# Editing a minibinder against a DUF1653 domain-containing protein

The target is a DUF1653 domain-containing protein from Candidatus Campbellbacteria.

Target sequence: MQKLEIVGKPISNIFIALSHLLVDNIHNTENPEDIFGAIILLHQQVKKDILLDGHYRHFKGGEYETVGLGFREKTQEWIVVYRSLYDSKDYPKGTLWGRLEDDFIGFHKSGVRRFVYIGK

Starting binder sequence: SEREEALKVAEEAKEKAKGNPEIAEMIQAIIIQIEEHEDTEENKKLFRALRIIAKAIENILDQ

The two are predicted to dock like this:
């Protein structure tokens, strides 16, 4: 079982649902700014935990491991840096790739998760 | 410590979440985050955030 799953759900999906619960009830809280800040920090930490310490399978079948996060100064966006664990026609094993953080953890337009965590 | 306080609040919230599997799942995810991180100065902000979130869930359950 992946350490980032509970009851067969990716832990990131659980935190998304948690965020919705908290936002839906924000009017009943005394310190909404503290709650928003905590949600943001937790999402950043979960993204770091998922991205920086793992082996992933892309939905087309290729396997990769994350190397780190980069910050794209020009756009102020975080980029996941990862390397391929296989040889392809045009790119050797170990080729480094970059993808926006939100894109890496997100879904392909077909509805499947773009990268699936499969272990350390 | 902030880690101990976060865990205490999360466990109290978990007890109150019995009978609500979706919320219990959320709290368990919080507990995992607490337990996966060492009690260091670097992690204090994370533990404080987790405590705030766990307390917010507990307050929702008290409604």
């Amino acid at each position: 079982m992946q350490k980032l799953e509970i009851v067969g759900k990716p832990i990131s999906n659980i935190f998304i649902a948690l965020s919705h619960l908290l936002v839906d009830n924000i009017h009943n809280t005394e310190n909404p700014e503290d709650i928003f800040g905590a949600i943001i920090l937790l999402h950043q930490q979960v993204k770091k935990d998922i991205l920086l310490d793992g082996h992933y399978r892309h939905f087309k079948g290729g396997e990769y491991e994350t190397v780190g996060l980069g910050f794209r100064e020009k756009t102020q966006e975080w980029i996941v840096v990862y390397r391929s664990l296989y040889d392809s026609k045009d790119y050797p094993k170990g080729t480094l790739w970059g993808r926006l953080e939100d894109d890496f953890i997100g879904f392909h337009k077909s509805g499947v998760r773009r990268f699936v965590y499969i272990g350390k | 410590s902030e880690r101990e306080e976060a865990l205490k609040v999360a466990e109290e919230a978990k007890e109150k979440a019995k009978g609500n599997p979706e919320i219990a799942e959320m709290i368990q995810a919080i507990i995992i985050q607490i337990e996966e991180h060492e009690d260091t100065e670097e992690n204090k902000k994370l533990f404080r955030a987790l405590r705030i979130i766990a307390k917010a869930i507990e307050n929702i359950l008290d409604q």

All structures and outcomes reported here are model predictions, and none has been measured experimentally.

## L50K and I60Q

The starting binder is the first template. In its third helix, L50 contacts target L42, and I60 lies against target L21 and N25. With L50K and I60Q, the binder is predicted to hold the target far less firmly. The variant cannot be placed reliably. Both edits put polar groups beside target leucines, which probably weakens hydrophobic packing.

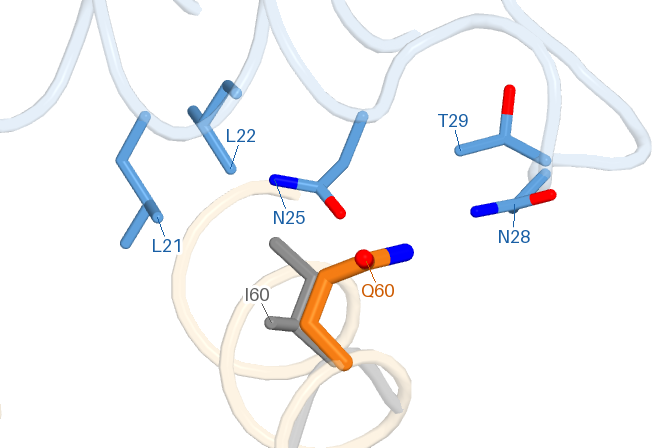
I60Q near target L21, N25 and N28, with the variant overlaid on the template's pose (old side chain gray, new one orange, target residues blue). Dashes in these pictures mark polar contacts in a single prediction; the text follows the consensus of the predictions, so the two can differ.

## A49D and I60T

Binder A49, also in helix 3, sits against target A38 and L41, while I60 meets target L21 and N25. Judged against the template, the A49D/I60T pair confers greatly diminished predicted binding. No dependable binding mode emerges. Burying an aspartate against nonpolar side chains is likely costly, and threonine offers less hydrocarbon surface than isoleucine.

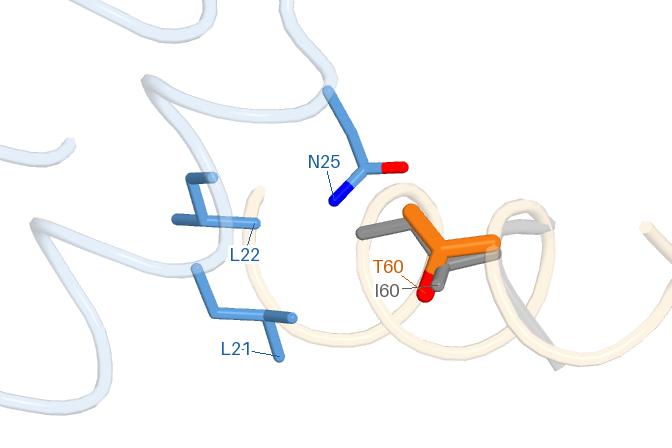
I60T beside target L21, L22 and N25, with the variant overlaid on the template's pose.

## M26L and I60H

M26, in binder helix 2, spans target A17, L18 and L21, and I60 shares target L21 with it. The modelled effect of M26L with I60H is a probable large impairment. The complex has no well-defined arrangement. Branched leucine may fit less readily than flexible methionine, or the polar histidine ring may suit target L21 poorly.

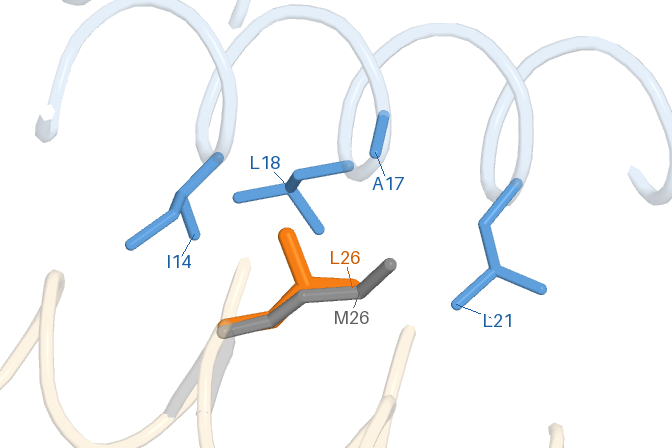
M26L among target I14, A17, L18 and L21, with the variant overlaid on the template's pose.

## E25Q and A29D

In helix 2, binder E25 forms a salt bridge with target K9 and contacts target I14, while A29 faces target I11 and F15. Between the template and the E25Q/A29D variant, the better predicted binder is the template.

The pose shifts, with Q25 only grazing target K9 and D29 lying against target K9 and I14. Binder I57 gains target L21, but binder I30, Q33 and L46 lose target L18, F15 and L41, respectively. A carboxylate at position 29 plausibly pushes the helix away from its hydrophobic seat.

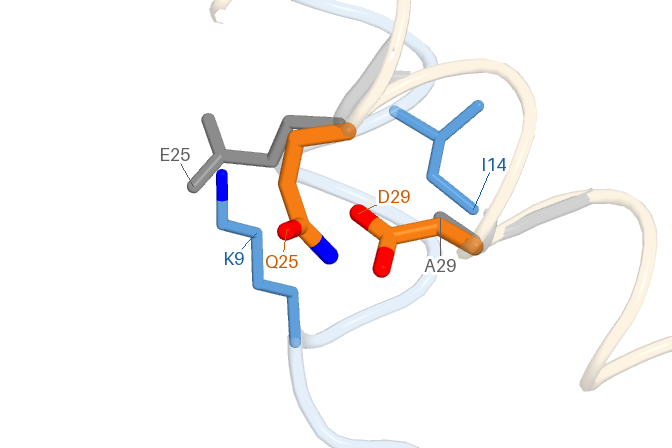
A29D and E25Q near target K9 and I14, with the old binder overlaid on the new pose.

## I57W and I60L

In helix 3, binder I57 touches target L18, and I60 touches target L21 and N25. The I57W/I60L variant is expected to bind the target much worse. Its position on the target is uncertain. Both replacements are hydrophobic, so shape is the likelier problem, perhaps because tryptophan is too bulky at position 57.

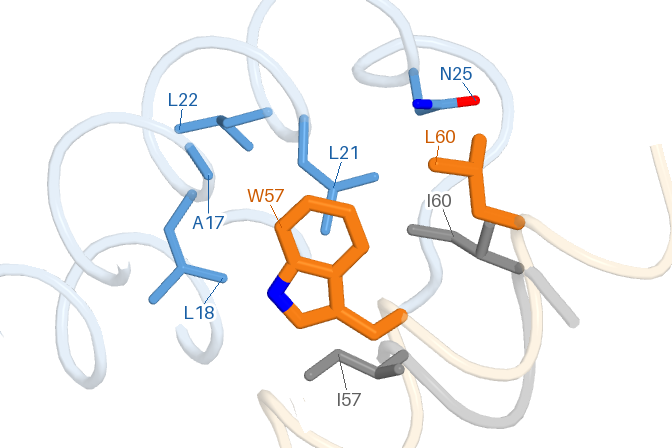
I57W and I60L with target A17, L18, L21, L22 and N25.

## E25L and I53L

Binder E25 contacts target K9 and I14, and I53, in helix 3, nestles among target L18, L22, A38 and L42. With E25L and I53L, the binder is predicted to hold the target about as firmly, and the template is unchanged.

L25 gives up the salt bridge but lies against target I6, K9 and I14. L53 retains only target A38 and L42. The salt bridge appears dispensable here, possibly because nonpolar contact compensates.

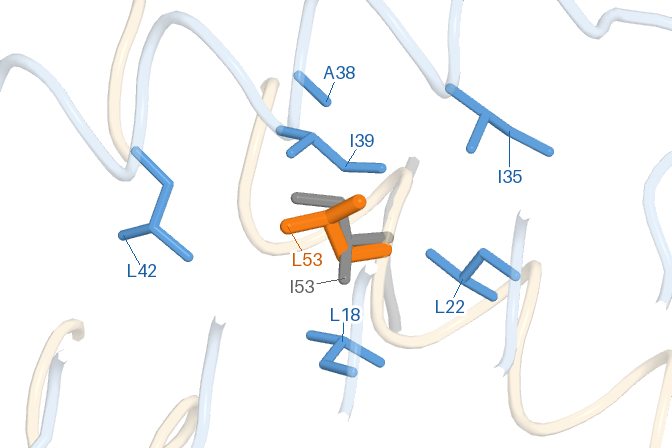
I53L among target L18, L22, I35, A38, I39 and L42.

## L50F and A56S

Binder L50 meets target L42, and A56, further along helix 3, meets target I35. Relative to the template, L50F with A56S confers essentially no change in computed binding, and neither edit is kept.

F50 brushes target F15 and L42, and S56 brushes target L22 and I35. Binder M26 gains target I14, while binder L46 loses target L41. The larger ring makes only marginal contact, which may explain why it brings no evident benefit.

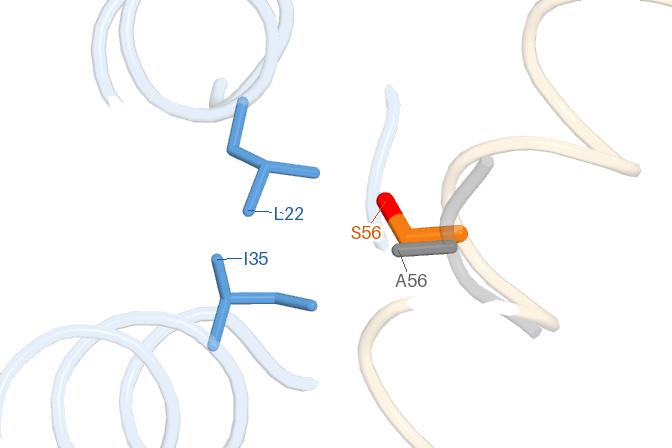
A56S beside target L22 and I35.

## H37E and L50Y

H37, in a binder loop, hydrogen-bonds to target Q45, and L50 contacts target L42. For H37E with L50Y, the prediction is a probable wash, so the template stands.

E37 preserves the hydrogen bond, Y50 lightly touches target L42 and Q45, and binder L46 loses target L41. A glutamine amide can donate or accept hydrogen bonds, which probably lets it pair with either residue at position 37.

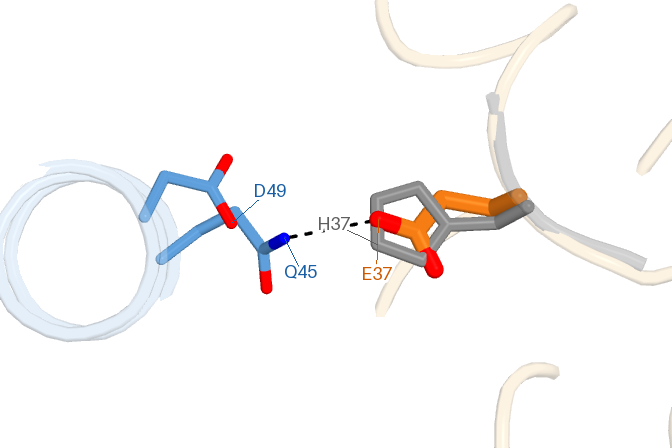
H37E near target Q45 and D49.

## Q33F and H37K

Binder Q33, in helix 2, rests on target F15, and H37 bonds to target Q45. Of the template and the Q33F/H37K variant, the better predicted binder is the variant, which becomes the new template.

F33 keeps target F15 and extends to target L42, Q45 and V46. K37 forms a salt bridge with target D49. Binder M26 also gains target I14, and binder I32 gains target I11. The ring likely fills a hydrophobic patch that glutamine underuses, while lysine complements a nearby negative charge. Their separate contributions are unresolved.

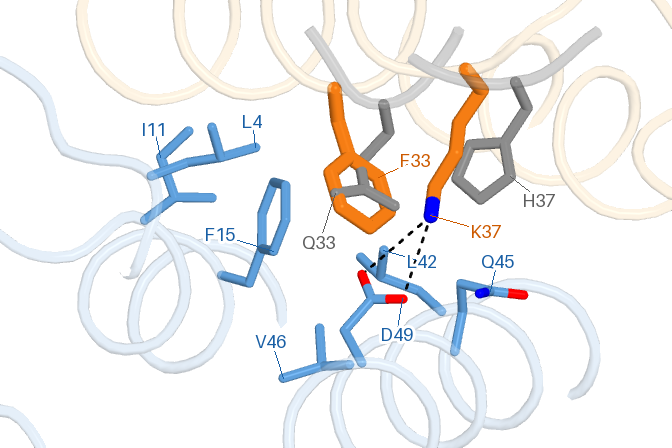
Q33F and H37K with target F15, L42, Q45, V46 and D49.

## I30W and Q63S

Binder I30, in helix 2, contacts target L18, and the terminal Q63 just reaches target N28. The I30W/Q63S variant is predicted to bind far worse than the template. It adopts no trustworthy pose. Because Q63 is peripheral, crowding by tryptophan in the middle of the interface is the more plausible cause.

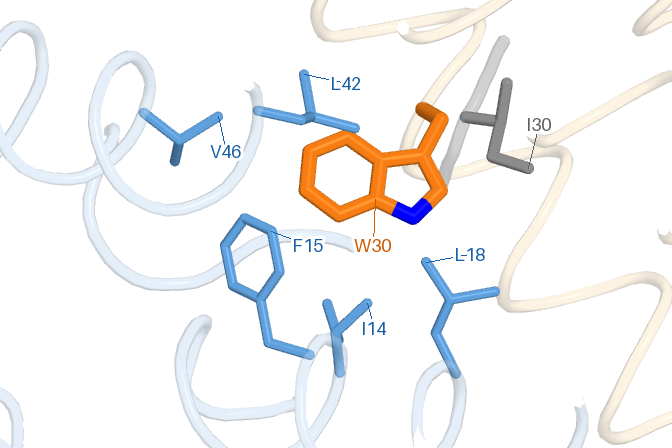
I30W among target I14, F15, L18, L42 and V46.

## E25Y and F33L

Binder E25 engages target K9 and I14, and F33 covers target F15, L42, Q45 and V46. With E25Y and F33L, the modelled binder holds the target much less firmly.

Y25 contacts only target V7, L33 contacts target M1 and F15, and binder I32 loses target I11. Leucine seems too short to span the patch that phenylalanine covers. Tyrosine may add to the loss, since it abandons the target K9 and I14 contacts that leucine maintains at position 25.

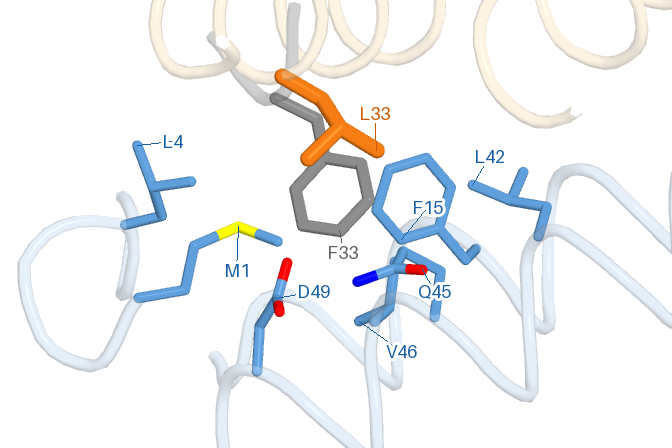
F33L near target M1, F15, L42, Q45 and V46.

## M26V and I53Y

Binder M26 stretches across target I14, A17, L18 and L21, and I53 sits among target L18, L22, A38 and L42. Compared with the template, M26V with I53Y confers sharply diminished predicted binding. The variant has no settled placement. Valine lacks methionine's reach, and tyrosine brings bulk and a hydroxyl into an aliphatic pocket, so either could be responsible.

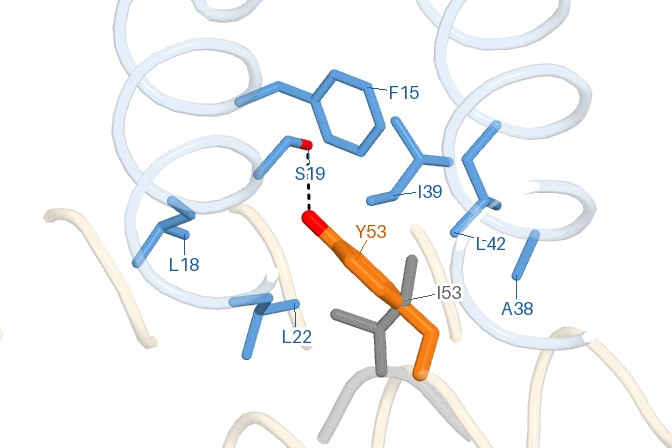
I53Y among target F15, L18, L22, A38, I39 and L42.

## I30M and A49Y

Binder I30 lies against target L18, and A49 against target A38 and L41. The computed effect of I30M with A49Y is a probable severe impairment.

M30 only skims target F15, while Y49 contacts target D34, A38 and L41. Binder E25 gains target V7, but binder I52 loses target I35 and A38, and binder A56 loses target I35. Tyrosine may act as a wedge that lifts helix 3, on top of the contact lost at position 30.

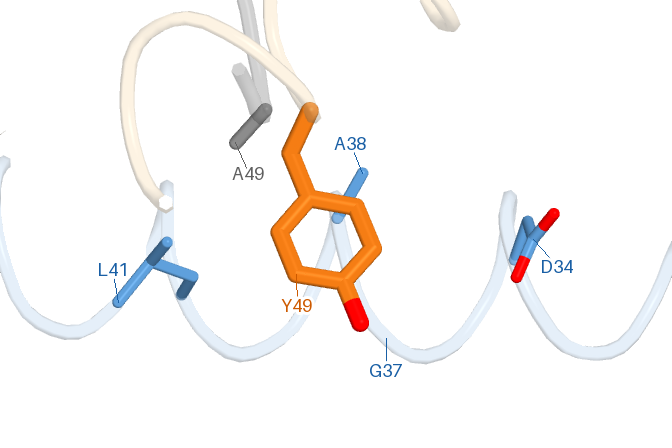
A49Y with target D34, G37, A38 and L41.

## F33Y and I57R

Binder F33 occupies the patch around target F15 and L42, and I57 touches target L18. Of the template and the F33Y/I57R variant, the template is the better predicted binder by a wide margin. The variant cannot be positioned with confidence. Arginine brings charge to a leucine-rich surface, and tyrosine adds a hydroxyl to a largely nonpolar site. Either could carry a desolvation cost.

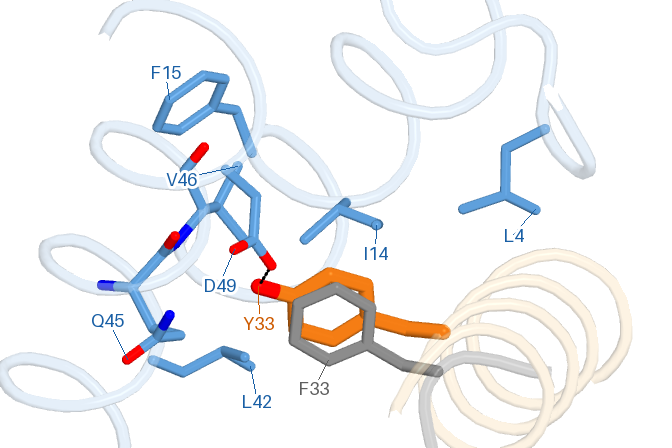
F33Y near target F15, L42, Q45, V46 and D49.

## F33A and I60L

Binder F33 contacts target F15, L42, Q45 and V46, and I60 contacts target L21 and N25. The F33A/I60L variant is expected to bind the target far worse.

A33 makes no persistent contact, and binder L46 loses target L41. L60 keeps both of isoleucine's partners. This points to removal of the ring as the likelier cause, although a cost from I60L is not excluded.

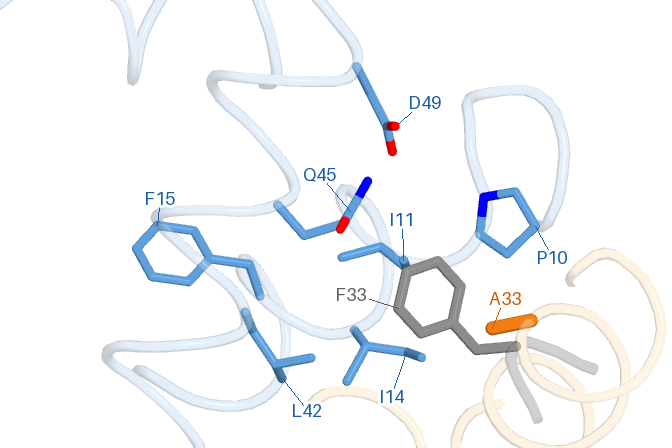
F33A with target I11, F15, L42 and Q45.

## E36R and I52A

Binder E36, in helix 2, touches target L4, and I52, in helix 3, covers target D34, I35 and A38. With E36R and I52A, the binder is predicted to hold the target less firmly.

R36 finds no stable partner, and A52 only grazes target I35. Binder L46 and A49 lose target L41, and binder A56 loses target I35. These losses along helix 3 suggest that I52 helps to seat it.

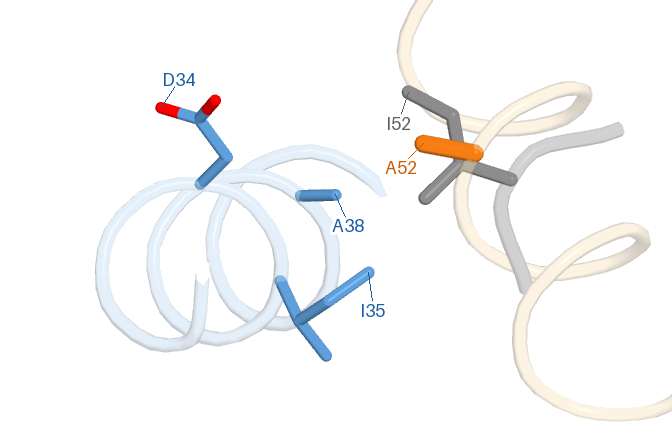
I52A beside target D34, I35 and A38.

## L50Y and I52S

In the current template, binder L50 is in marginal contact with target L42, while I52 meets target D34, I35 and A38. Judged against it, L50Y with I52S confers much weaker predicted binding.

Y50 rests on target L42, but S52 scarcely reaches target I35. Binder E25 and M26 lose target I14, and binder A29 loses target I11. Because L50Y appears tolerated alongside H37E on the earlier template, the small, polar serine is the stronger suspect.

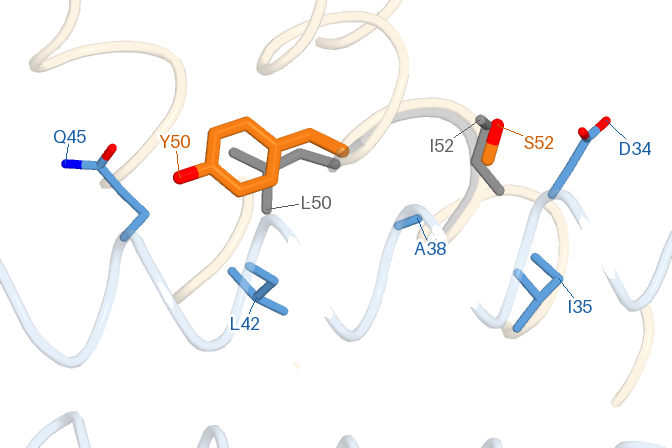
I52S and L50Y with target D34, I35, A38, L42 and Q45.

## I32V and K37L

Binder I32, in helix 2, contacts target I6 and I11, and K37 pairs with target D49. For I32V with K37L, the prediction is a probable large impairment.

Neither new residue keeps a lasting contact. Binder L46 gains target L42, while binder A49 loses target L41. Valine is probably too short to reach the target's isoleucines, and leucine can form neither a salt bridge nor a side-chain hydrogen bond.

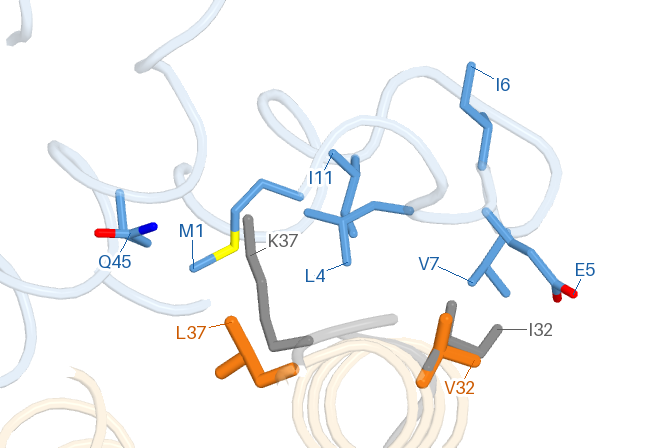
I32V and K37L with target L4, I6, I11 and Q45.

## I53L and I57L

Binder I53 contacts target L18, L22, A38 and L42, and I57, a helical turn away, contacts target L18. Between the template and the I53L/I57L variant, the better predicted binder is the variant, and both edits are carried forward.

L53 keeps target A38 and L42, and L57 switches to target L22. Binder A56 also gains target L22, binder I32 gains target L4, and binder F33 gains target I11. Moving the side-chain branch away from the backbone may let the helices settle better, and leucine generally favors helices. Since I53L gives no net gain when paired with E25L, the benefit could come from I57L or from the combination.

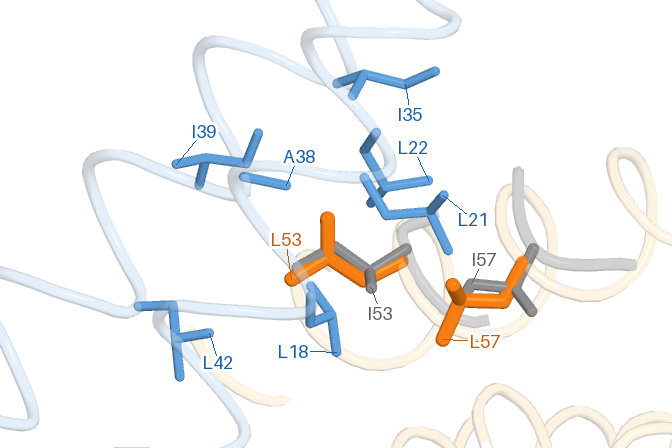
I53L and I57L among target L18, L21, L22, A38 and L42.

## The final design

The best design overall carries Q33F, H37K, I53L and I57L. It is predicted to bind far better than the starting binder, with a confidently modelled interface.

Final binder sequence: SEREEALKVAEEAKEKAKGNPEIAEMIQAIIIFIEEKEDTEENKKLFRALRILAKALENILDQ

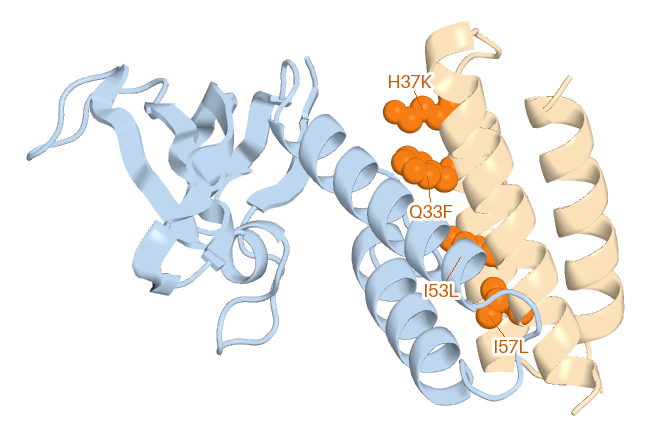
The whole final complex, with the target in pale blue, the binder in pale orange and side chains that differ from the start as orange spheres.

## What the target wants from a binder

The predictions favor a closely fitted hydrophobic face spread over two helices, although paired edits leave each position's preference an inference. On binder helix 2, they favor phenylalanine at 33 against target I11, F15 and L42, methionine at 26 across target I14 to L21, and isoleucines at 30 and 32 against target L18 and I6, respectively. On binder helix 3, they favor isoleucine at 52 over target I35 and A38, leucines at 53 and 57 against target L42 and L22, respectively, and isoleucine at 60 beside target L21. Small alanines appear to suit binder positions 29 and 49.

Charge is best kept at the edge, where binder K37 pairs with target D49 and binder E25 with target K9, though the latter pairing seems replaceable. Binder position 50 can tolerate an aromatic ring. The predictions argue against charged residues at binder positions 29, 49, 50 and 57, large rings at 30, 49, 53 and 57, polar replacements at 60, and shorter side chains at 26, 32, 33 and 52.